Mutating a minibinder against a Clostridium Lrp/AsnC family regulator

The target is an Lrp/AsnC family transcriptional regulator from Clostridium.

Target sequence: MKSLQLDRTDYMILEILESNSRIPLVDIAAQVNMSPPAVKERMTKLEEANIIKGYTIKIQEKENFIETYIMIKTSKCLQLEDYCRNFKFVKEMKRVSGNYNYLLKLKTETINELYQFQEELVKFGPSNAFVVTKNIDLKEAKQAF

Starting binder: GLEGLPLTQREKDKLEWDANTLRDLVQVMKDDGPTEYVVELYEGFKAMAEKQAARIKREHEAQ

Backbone model:
Amino acid sequence: MKSLQLDRTDYMILEILESNSRIPLVDIAAQVNMSPPAVKERMTKLEEANIIKGYTIKIQEKENFIETYIMIKTSKCLQLEDYCRNFKFVKEMKRVSGNYNYLLKLKTETINELYQFQEELVKFGPSNAFVVTKNIDLKEAKQAF
Amino acid sequence: GLEGLPLTQREKDKLEWDANTLRDLVQVMKDDGPTEYVVELYEGFKAMAEKQAARIKREHEAQ
Repeated sequence: MKSLQLDRTDYMILEILESNSRIPLVDIAAQVNMSPPAVKERMTKLEEANIIKGYTIKIQEKENFIETYIMIKTSKCLQLEDYCRNFKFVKEMKRVSGNYNYLLKLKTETINELYQFQEELVKFGPSNAFVVTKNIDLKEAKQAF
Repeated sequence: GLEGLPLTQREKDKLEWDANTLRDLVQVMKDDGPTEYVVELYEGFKAMAEKQAARIKREHEAQ
């Protein structure tokens, strides 16, 4: 990272992009009172410094994805990590404190897919599954595209 | 039906996982009401738990 000394304008640009990464350059420039070339130069520096690590999209996923959090206790830490890397539906893996030492976030298309994953997961140790029954959107405004 | 079978630890863990998942979904329905999605989750997990129990029973009977 080239610098942790971002100025106010850099943070404004980042905040604008976080809310809409497809915003036209001229609109960013208008919001921060700069020329479009000056904004582009700042964005390039933020990218080169790995402060902007990439751009992504939000898509409407099928509402029948099953979101499950699994806590597992294992002594086979690296083996579990390697196992989980094989599955795109394992969205997050965190080492945690407490009676369990890993927290997994899964999004599977079917319950059967979750069971096939659990079939091998049992080899690593005891686990508990927490199936998401409702997502609570703390952003109270409707989504805009 | 699996009482008395010499279950492996892995089999016990799988059955406990099933039982805990179903118990927790029943509790969600008691706390929040049985929404269509939660009922579908419960029925799906119940069907899979029944398949797993049946499979374990068949594997022990085939020996």

All structures and binding effects here are computed rather than measured, and the predictions may be mistaken.

1. The first mutant, V38L with Q52I, ranks far lower than the starting design, which remains the reference. Both sites lie on binder helix 2, where Val38 rests against the target's Thr133 and Gln52 grazes its Tyr115, Gln118 and Glu119. No reliable bound arrangement emerges for the mutant, so contacts cannot show which mutation is responsible.

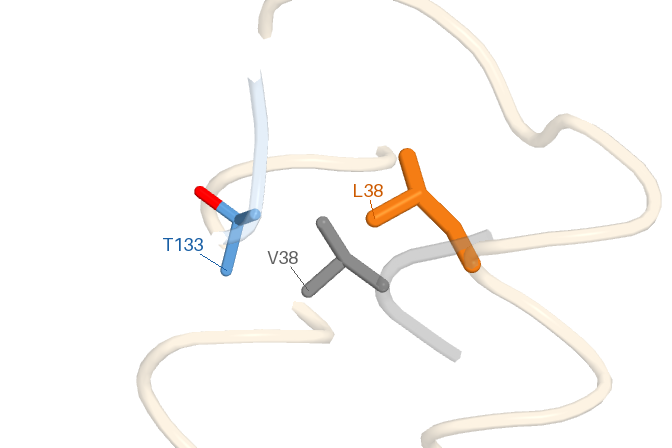
V38L beside the target's Thr133, with the old side chain in gray, the new one in orange and target residues in blue. These views use one predicted model apiece and draw its polar contacts as dashes; the discussion ignores those that don't recur across predictions.

2. With F45H and Q52K, the modelled interaction gets much weaker. In the reference, Phe45 on helix 2 sits against a hydrophobic patch formed by the target's Ile111, Leu114, Tyr115 and Val131. A smaller, polar histidine probably suits that patch poorly, although the mutant's placement is too uncertain to confirm this.

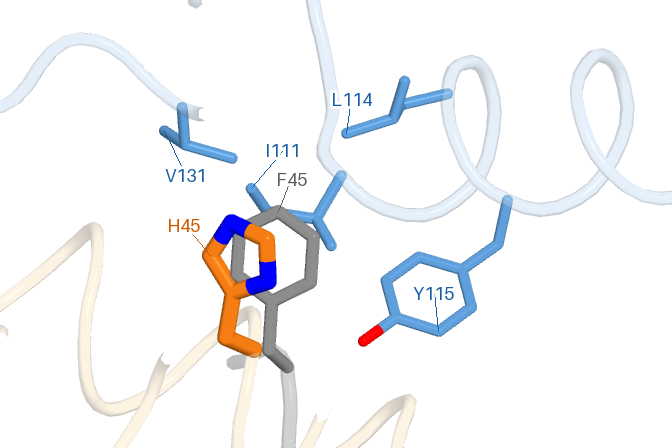
F45H with the target's Ile111, Leu114, Tyr115 and Val131.

3. R10K and Y37R together rank higher. On helix 1, Lys10 keeps the packing against the target's Val122 and Lys123, without the close approach of positive charges that Arg10 made, which may ease repulsion. On helix 2, Arg37 preserves the hydrogen bond to the target's Phe65 backbone but lets go of Thr133. The binder's Trp17 also gains a hydrogen bond to the target's Ser127, while some packing on Val122 and Ile66 disappears. This mutant becomes the reference.

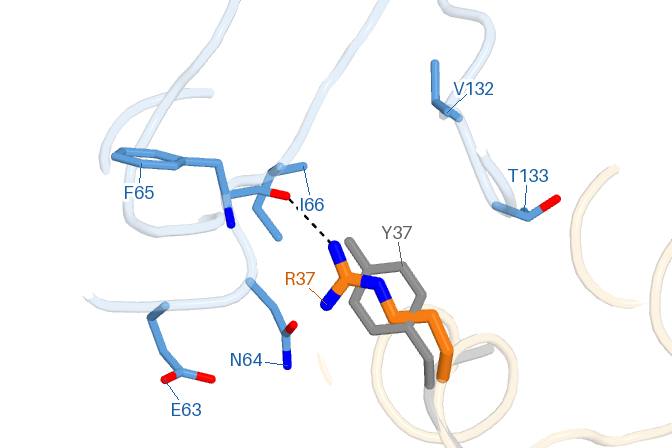
Y37R near the target's Asn64, Phe65, Ile66 and Thr133.

4. Combining R37Q with Q52R leaves the ranking about level, and the reference stays. Gln37 loses the hydrogen bond to the target's Phe65 backbone. Arg52, longer than glutamine and positively charged, lies against the target's Tyr115, hydrogen-bonds to Gln118 and forms a salt bridge with Glu119. A loss at one site may cancel a gain at the other.

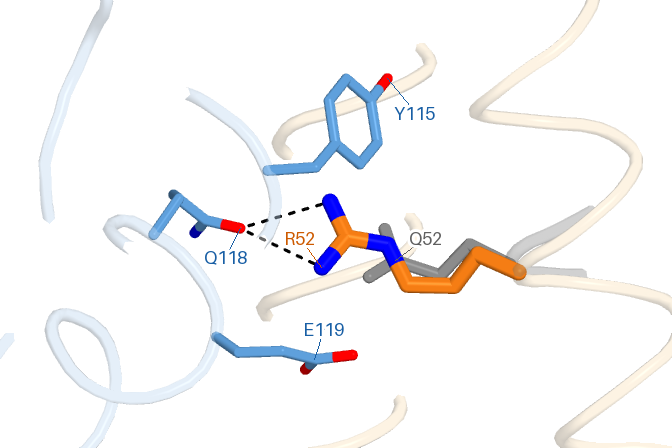
Q52R with the target's Tyr115, Gln118 and Glu119.

5. The mutant carrying E40K and A49K ranks much lower and has no dependable pose. On helix 2, Glu40 makes no lasting target contact and Ala49 only brushes the target's Tyr115. A long lysine may not fit at 49, or the added positive charge may be unfavorable, but the contacts do not settle it.

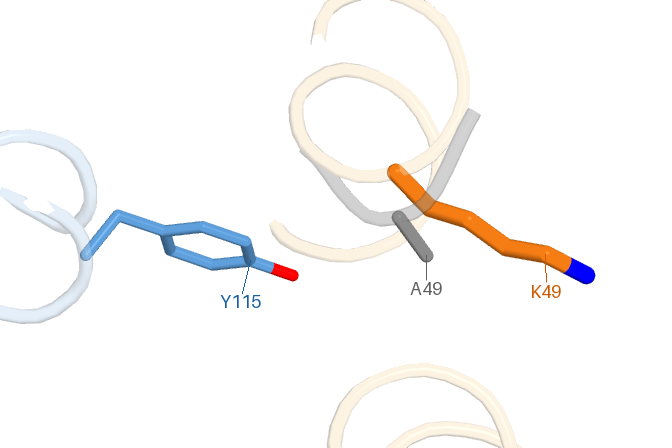
A49K next to the target's Tyr115.

6. M48F plus A49M makes the modelled interaction far weaker, again without a trustworthy pose. The flexible Met48 of helix 2 normally fits against the target's Ile111, Asn112 and Tyr115. A rigid ring there and a larger neighbor at 49 could crowd this surface.

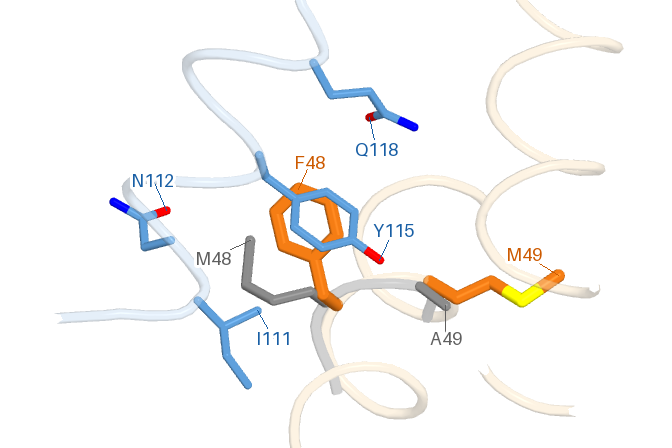
M48F and A49M laid onto the reference pose, with the target's Ile111, Asn112, Tyr115 and Gln118.

7. With D13W and W17F, both on helix 1, the modelled interaction gets stronger. Asp13 hardly reaches the target's Val122, whereas Trp13 spreads over Val122 and the loop residues Gly125 and Pro126. Phe17 gives up tryptophan's hydrogen bond to the target's Ser127 and its packing on Leu114 and Tyr115. It keeps Gln118 and Ala129 and now packs against the strand residues Ile70, Ser127 and Asn128. The two rings plausibly cover this surface better as a pair, and both enter the reference.

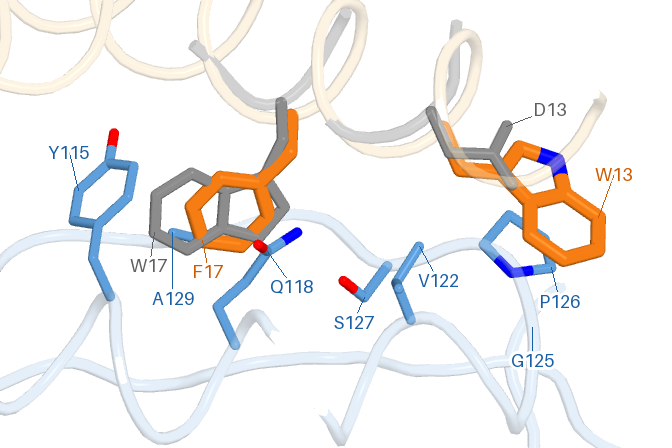
W17F and D13W with the target's Gln118, Val122, Gly125, Pro126, Ser127 and Ala129.

8. V28I and M48T drop the ranking sharply. On helix 1, Ile28 scarcely meets the target's Thr133, which Val28 packed against. The short Thr48 retains the target's Tyr115 but loses Ile111 and Asn112, suggesting that methionine's reach matters.

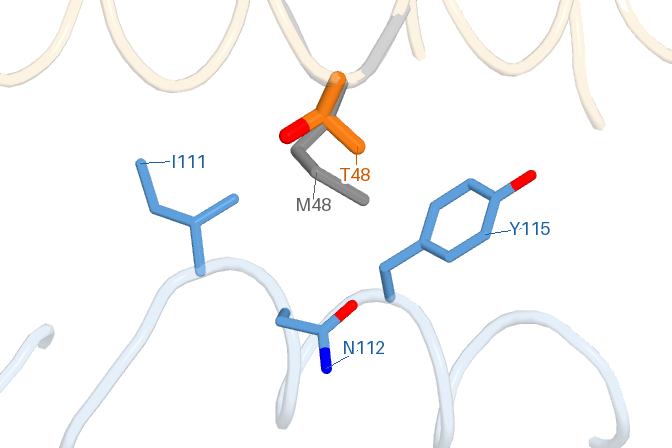
M48T with the target's Ile111, Asn112 and Tyr115.

9. For D18Y with F45M, the modelled interaction is much weaker. Asp18 on helix 1 packs against and hydrogen-bonds to the target's Tyr115, while Tyr18 only skims it. Met45 holds the target's Ile111 and Leu114 but loses Ile66, Tyr115 and Val131. A hydrophobic chain seems a poor substitute for the broad ring, though the lost hydrogen bond may also contribute.

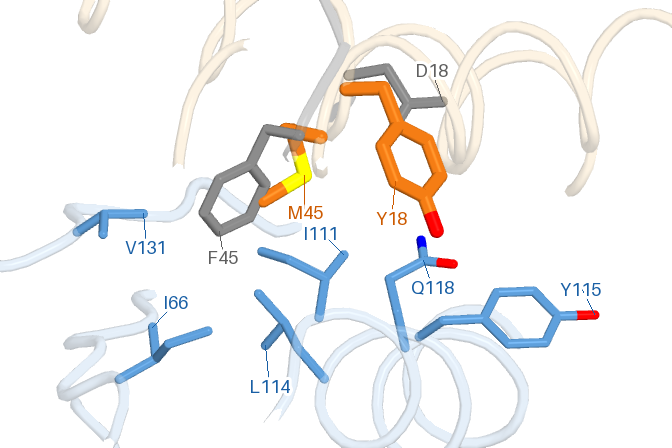
F45M and D18Y with the target's Ile66, Ile111, Leu114, Tyr115, Gln118 and Val131.

10. L41F paired with F45P ranks far lower, and no convincing complex is predicted. Leu41 on helix 2 normally lies against the target's Val131 and Thr133, where phenylalanine may be too bulky. Proline at 45 removes the aromatic ring and, lacking a backbone NH, is likely to disrupt the helix.

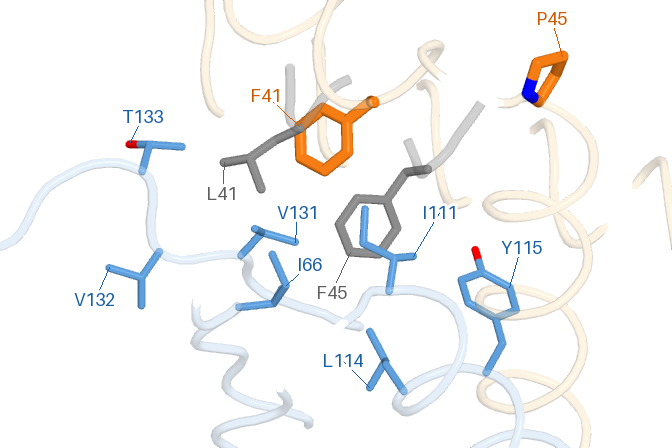
F45P and L41F laid onto the reference pose, with the target's Ile66, Ile111, Leu114, Tyr115, Val131 and Thr133.

11. K10R and D18H weaken the modelled interaction. Arg10 adds packing on the target's Val122 but brings its positive charge near the target's Lys76. His18 still touches the target's Tyr115, without aspartate's hydrogen bond. The binder's Gln52 picks up a hydrogen bond to that tyrosine, while Phe45 loses contact with it. Either mutation could account for the decline.

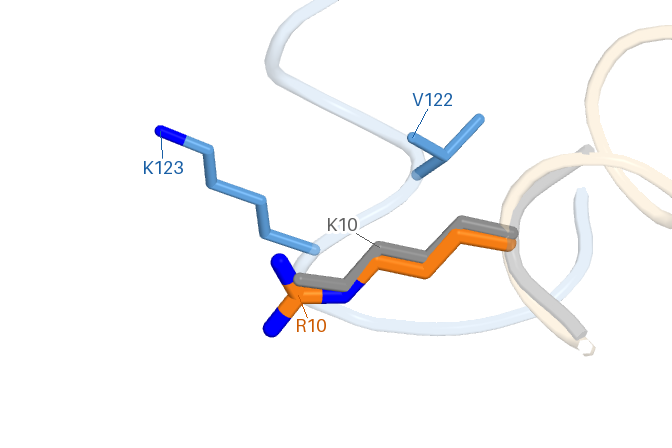
K10R beside the target's Val122 and Lys123.

12. The F17N and D18E mutant ranks much lower. Asn17 hydrogen-bonds to the target's Ser127 but abandons the ring's packing, and a small polar group probably cannot replace that coverage. Glu18 keeps aspartate's charge yet loses its hydrogen bond to the target's Tyr115, so length appears to matter there. The binder's Asn20 also loses its hydrogen bond to the target's Asn128.

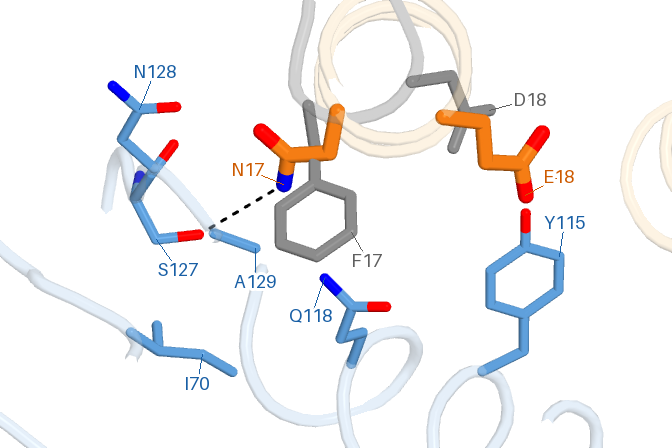
F17N and D18E with the target's Ile70, Tyr115, Gln118, Ser127, Asn128 and Ala129.

13. With N20T and M48T, the ranking is lower. Thr20 on helix 1 fails to keep asparagine's hydrogen bond to the target's Asn128. Thr48 this time touches the target's Ile111 as well as Tyr115, but still misses Asn112. Both shorter side chains seem to fall short of their partners.

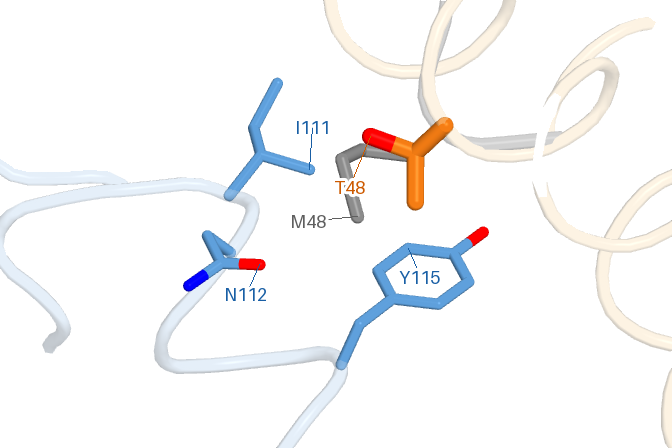
M48T against the target's Ile111, Asn112 and Tyr115.

14. K14R together with F17Y leaves the modelled interaction far weaker. Lys14 on helix 1 forms a salt bridge with the target's Glu119 and packs on Val122, while Arg14, despite its matching charge, loses both and lies against Tyr115. Tyr17 hydrogen-bonds to the target's Gln118 but leaves Ile70, Ser127 and Asn128. The binder's Trp13 also comes off the target's Gly125 and Pro126, suggesting that this part of the helix shifts.

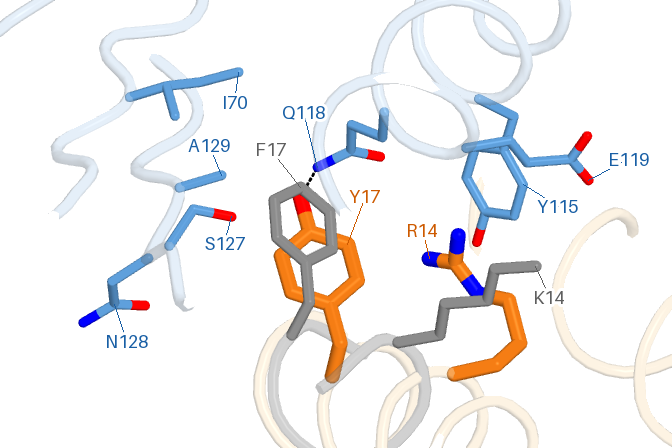
F17Y and K14R with the target's Ile70, Tyr115, Gln118, Glu119, Ser127 and Ala129.

15. R37Q with G44A ranks far lower. As in mutant 4, Gln37 loses the hydrogen bond to the target's Phe65 backbone. Ala44 on helix 2 gains packing on the target's Ile111, but the binder's Leu41 leaves Thr133 and Phe45 leaves Ile66. The added methyl may nudge the helix away, though its effect is not isolated.

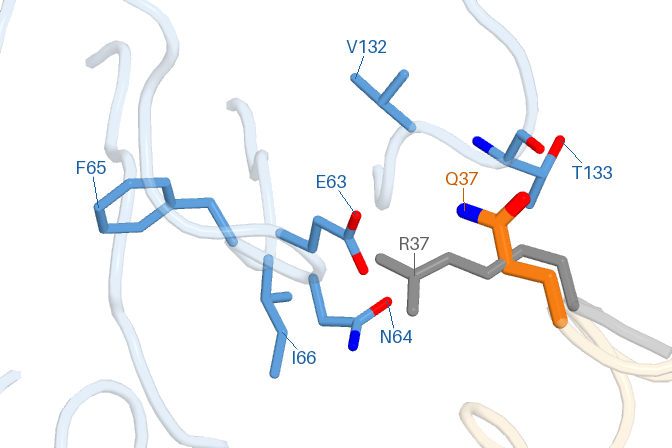
R37Q near the target's Phe65, Ile66, Val132 and Thr133.

16. Pairing K10E with F17Y gives a weaker modelled interaction. Glu10 packs against the target's Lys123 as lysine did. Tyr17 keeps most of phenylalanine's contacts but, as in mutant 14, loses the target's Ile70. Its hydroxyl may be unwelcome near that hydrophobic side chain.

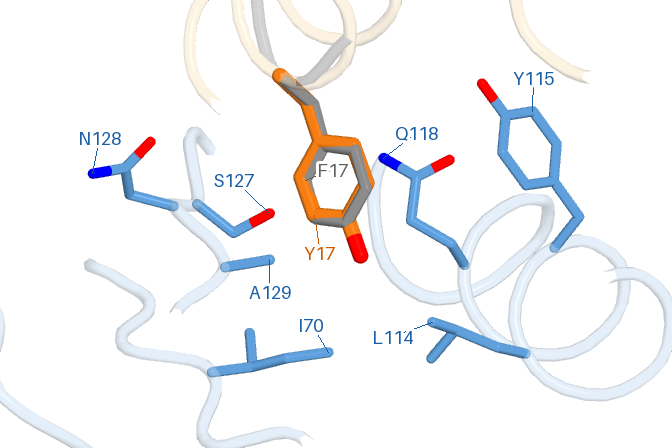
F17Y with the target's Ile70, Gln118, Ser127, Asn128 and Ala129.

17. K10E combined with Q52R ranks higher and becomes the reference. Arg52 turns glutamine's glancing contact into packing on the target's Tyr115, a hydrogen bond to Gln118 and a salt bridge with Glu119. It did the same in mutant 4, but here Arg37 is retained. Glu10 still rests against the target's Lys123, and its negative charge may help, although no salt bridge appears. The contacts point to Arg52, but neither mutation is tested alone.

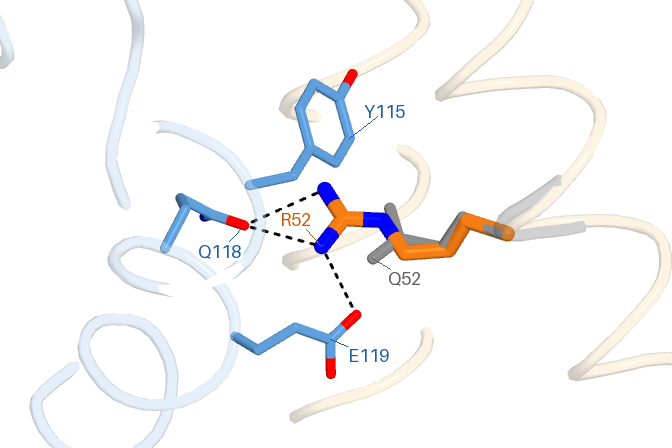
Q52R beside the target's Tyr115, Gln118 and Glu119.

18. L25Y and F45I make the modelled interaction much weaker. Tyr25 on helix 1 packs against the target's Val131, which leucine only grazed. Ile45, however, keeps just Ile111 of the target's hydrophobic patch, and the binder's Phe17, Asn20 and Leu41 each lose contact with a partner. The branched side chain probably leaves much of the patch uncovered.

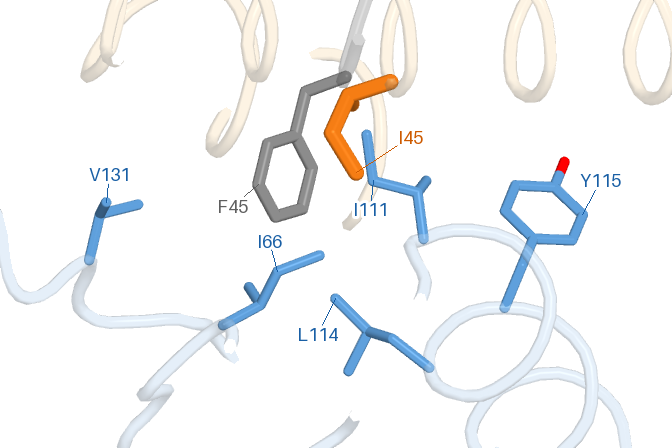
F45I with the target's Ile66, Ile111, Leu114, Tyr115 and Val131.

19. With V38G and R52A, the ranking falls steeply. Gly38 has no side chain to meet the target's Thr133 and may loosen the helix. Ala52 packs on the target's Tyr115 and makes a backbone hydrogen bond to it, but loses arginine's links to Gln118 and Glu119. The binder's Asp18 and Phe45 also separate from that tyrosine, so the cost seems to spread beyond the mutated sites.

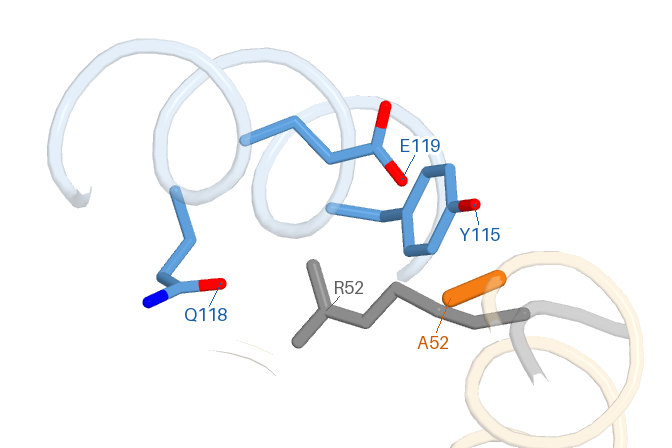
R52A with the target's Tyr115, Gln118 and Glu119.

Mutant 17 is the best design overall. It carries R10E, D13W, W17F, Y37R and Q52R relative to the start, ranks far higher, and has a confidently predicted interface.

Final binder: GLEGLPLTQEEKWKLEFDANTLRDLVQVMKDDGPTERVVELYEGFKAMAEKRAARIKREHEAQ

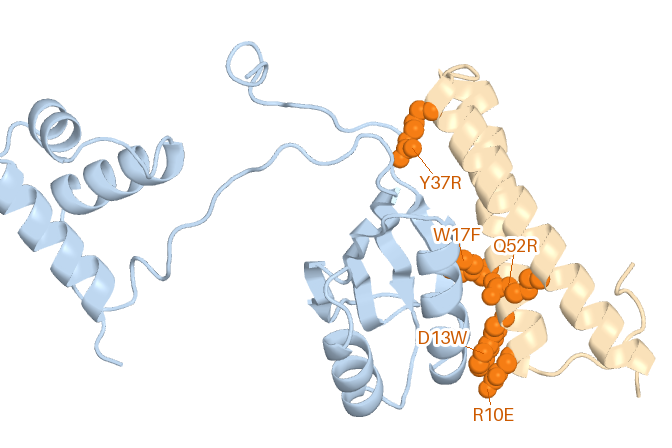
The whole final complex, with the target in pale blue, the binder in pale orange and side chains that differ from the start as orange spheres.

Because the mutations come in pairs, preferences at single positions are inferences. The predictions favor a binder that covers the target's hydrophobic surface with well-fitted side chains. On helix 2, that means Phe45 over the target's Ile66, Ile111, Leu114, Tyr115 and Val131, with a long, flexible Met48 beside it and Leu41 and Val38 toward Thr133. On helix 1, it means a broad Trp13 over the target's Val122, Gly125 and Pro126, and Phe17 reaching Ile70 and Ala129.

Around this core, the predictions favor polar groups of suitable length. The binder's Lys14, Arg52 and Arg55 all pair with the target's Glu119. Asp18 hydrogen-bonds to the target's Tyr115, Asn20 to its Asn128 and Arg37 to its Phe65 backbone. Glutamate is accommodated at position 10, beside the target's Lys123.

The predictions weigh against replacing Phe45, putting asparagine or tyrosine at 17, shortening Met48 or adding bulk at 49. They also discourage giving up the hydrogen bonds at 18, 20 and 37, and show that keeping a charge, as in K14R or D18E, need not keep the contact.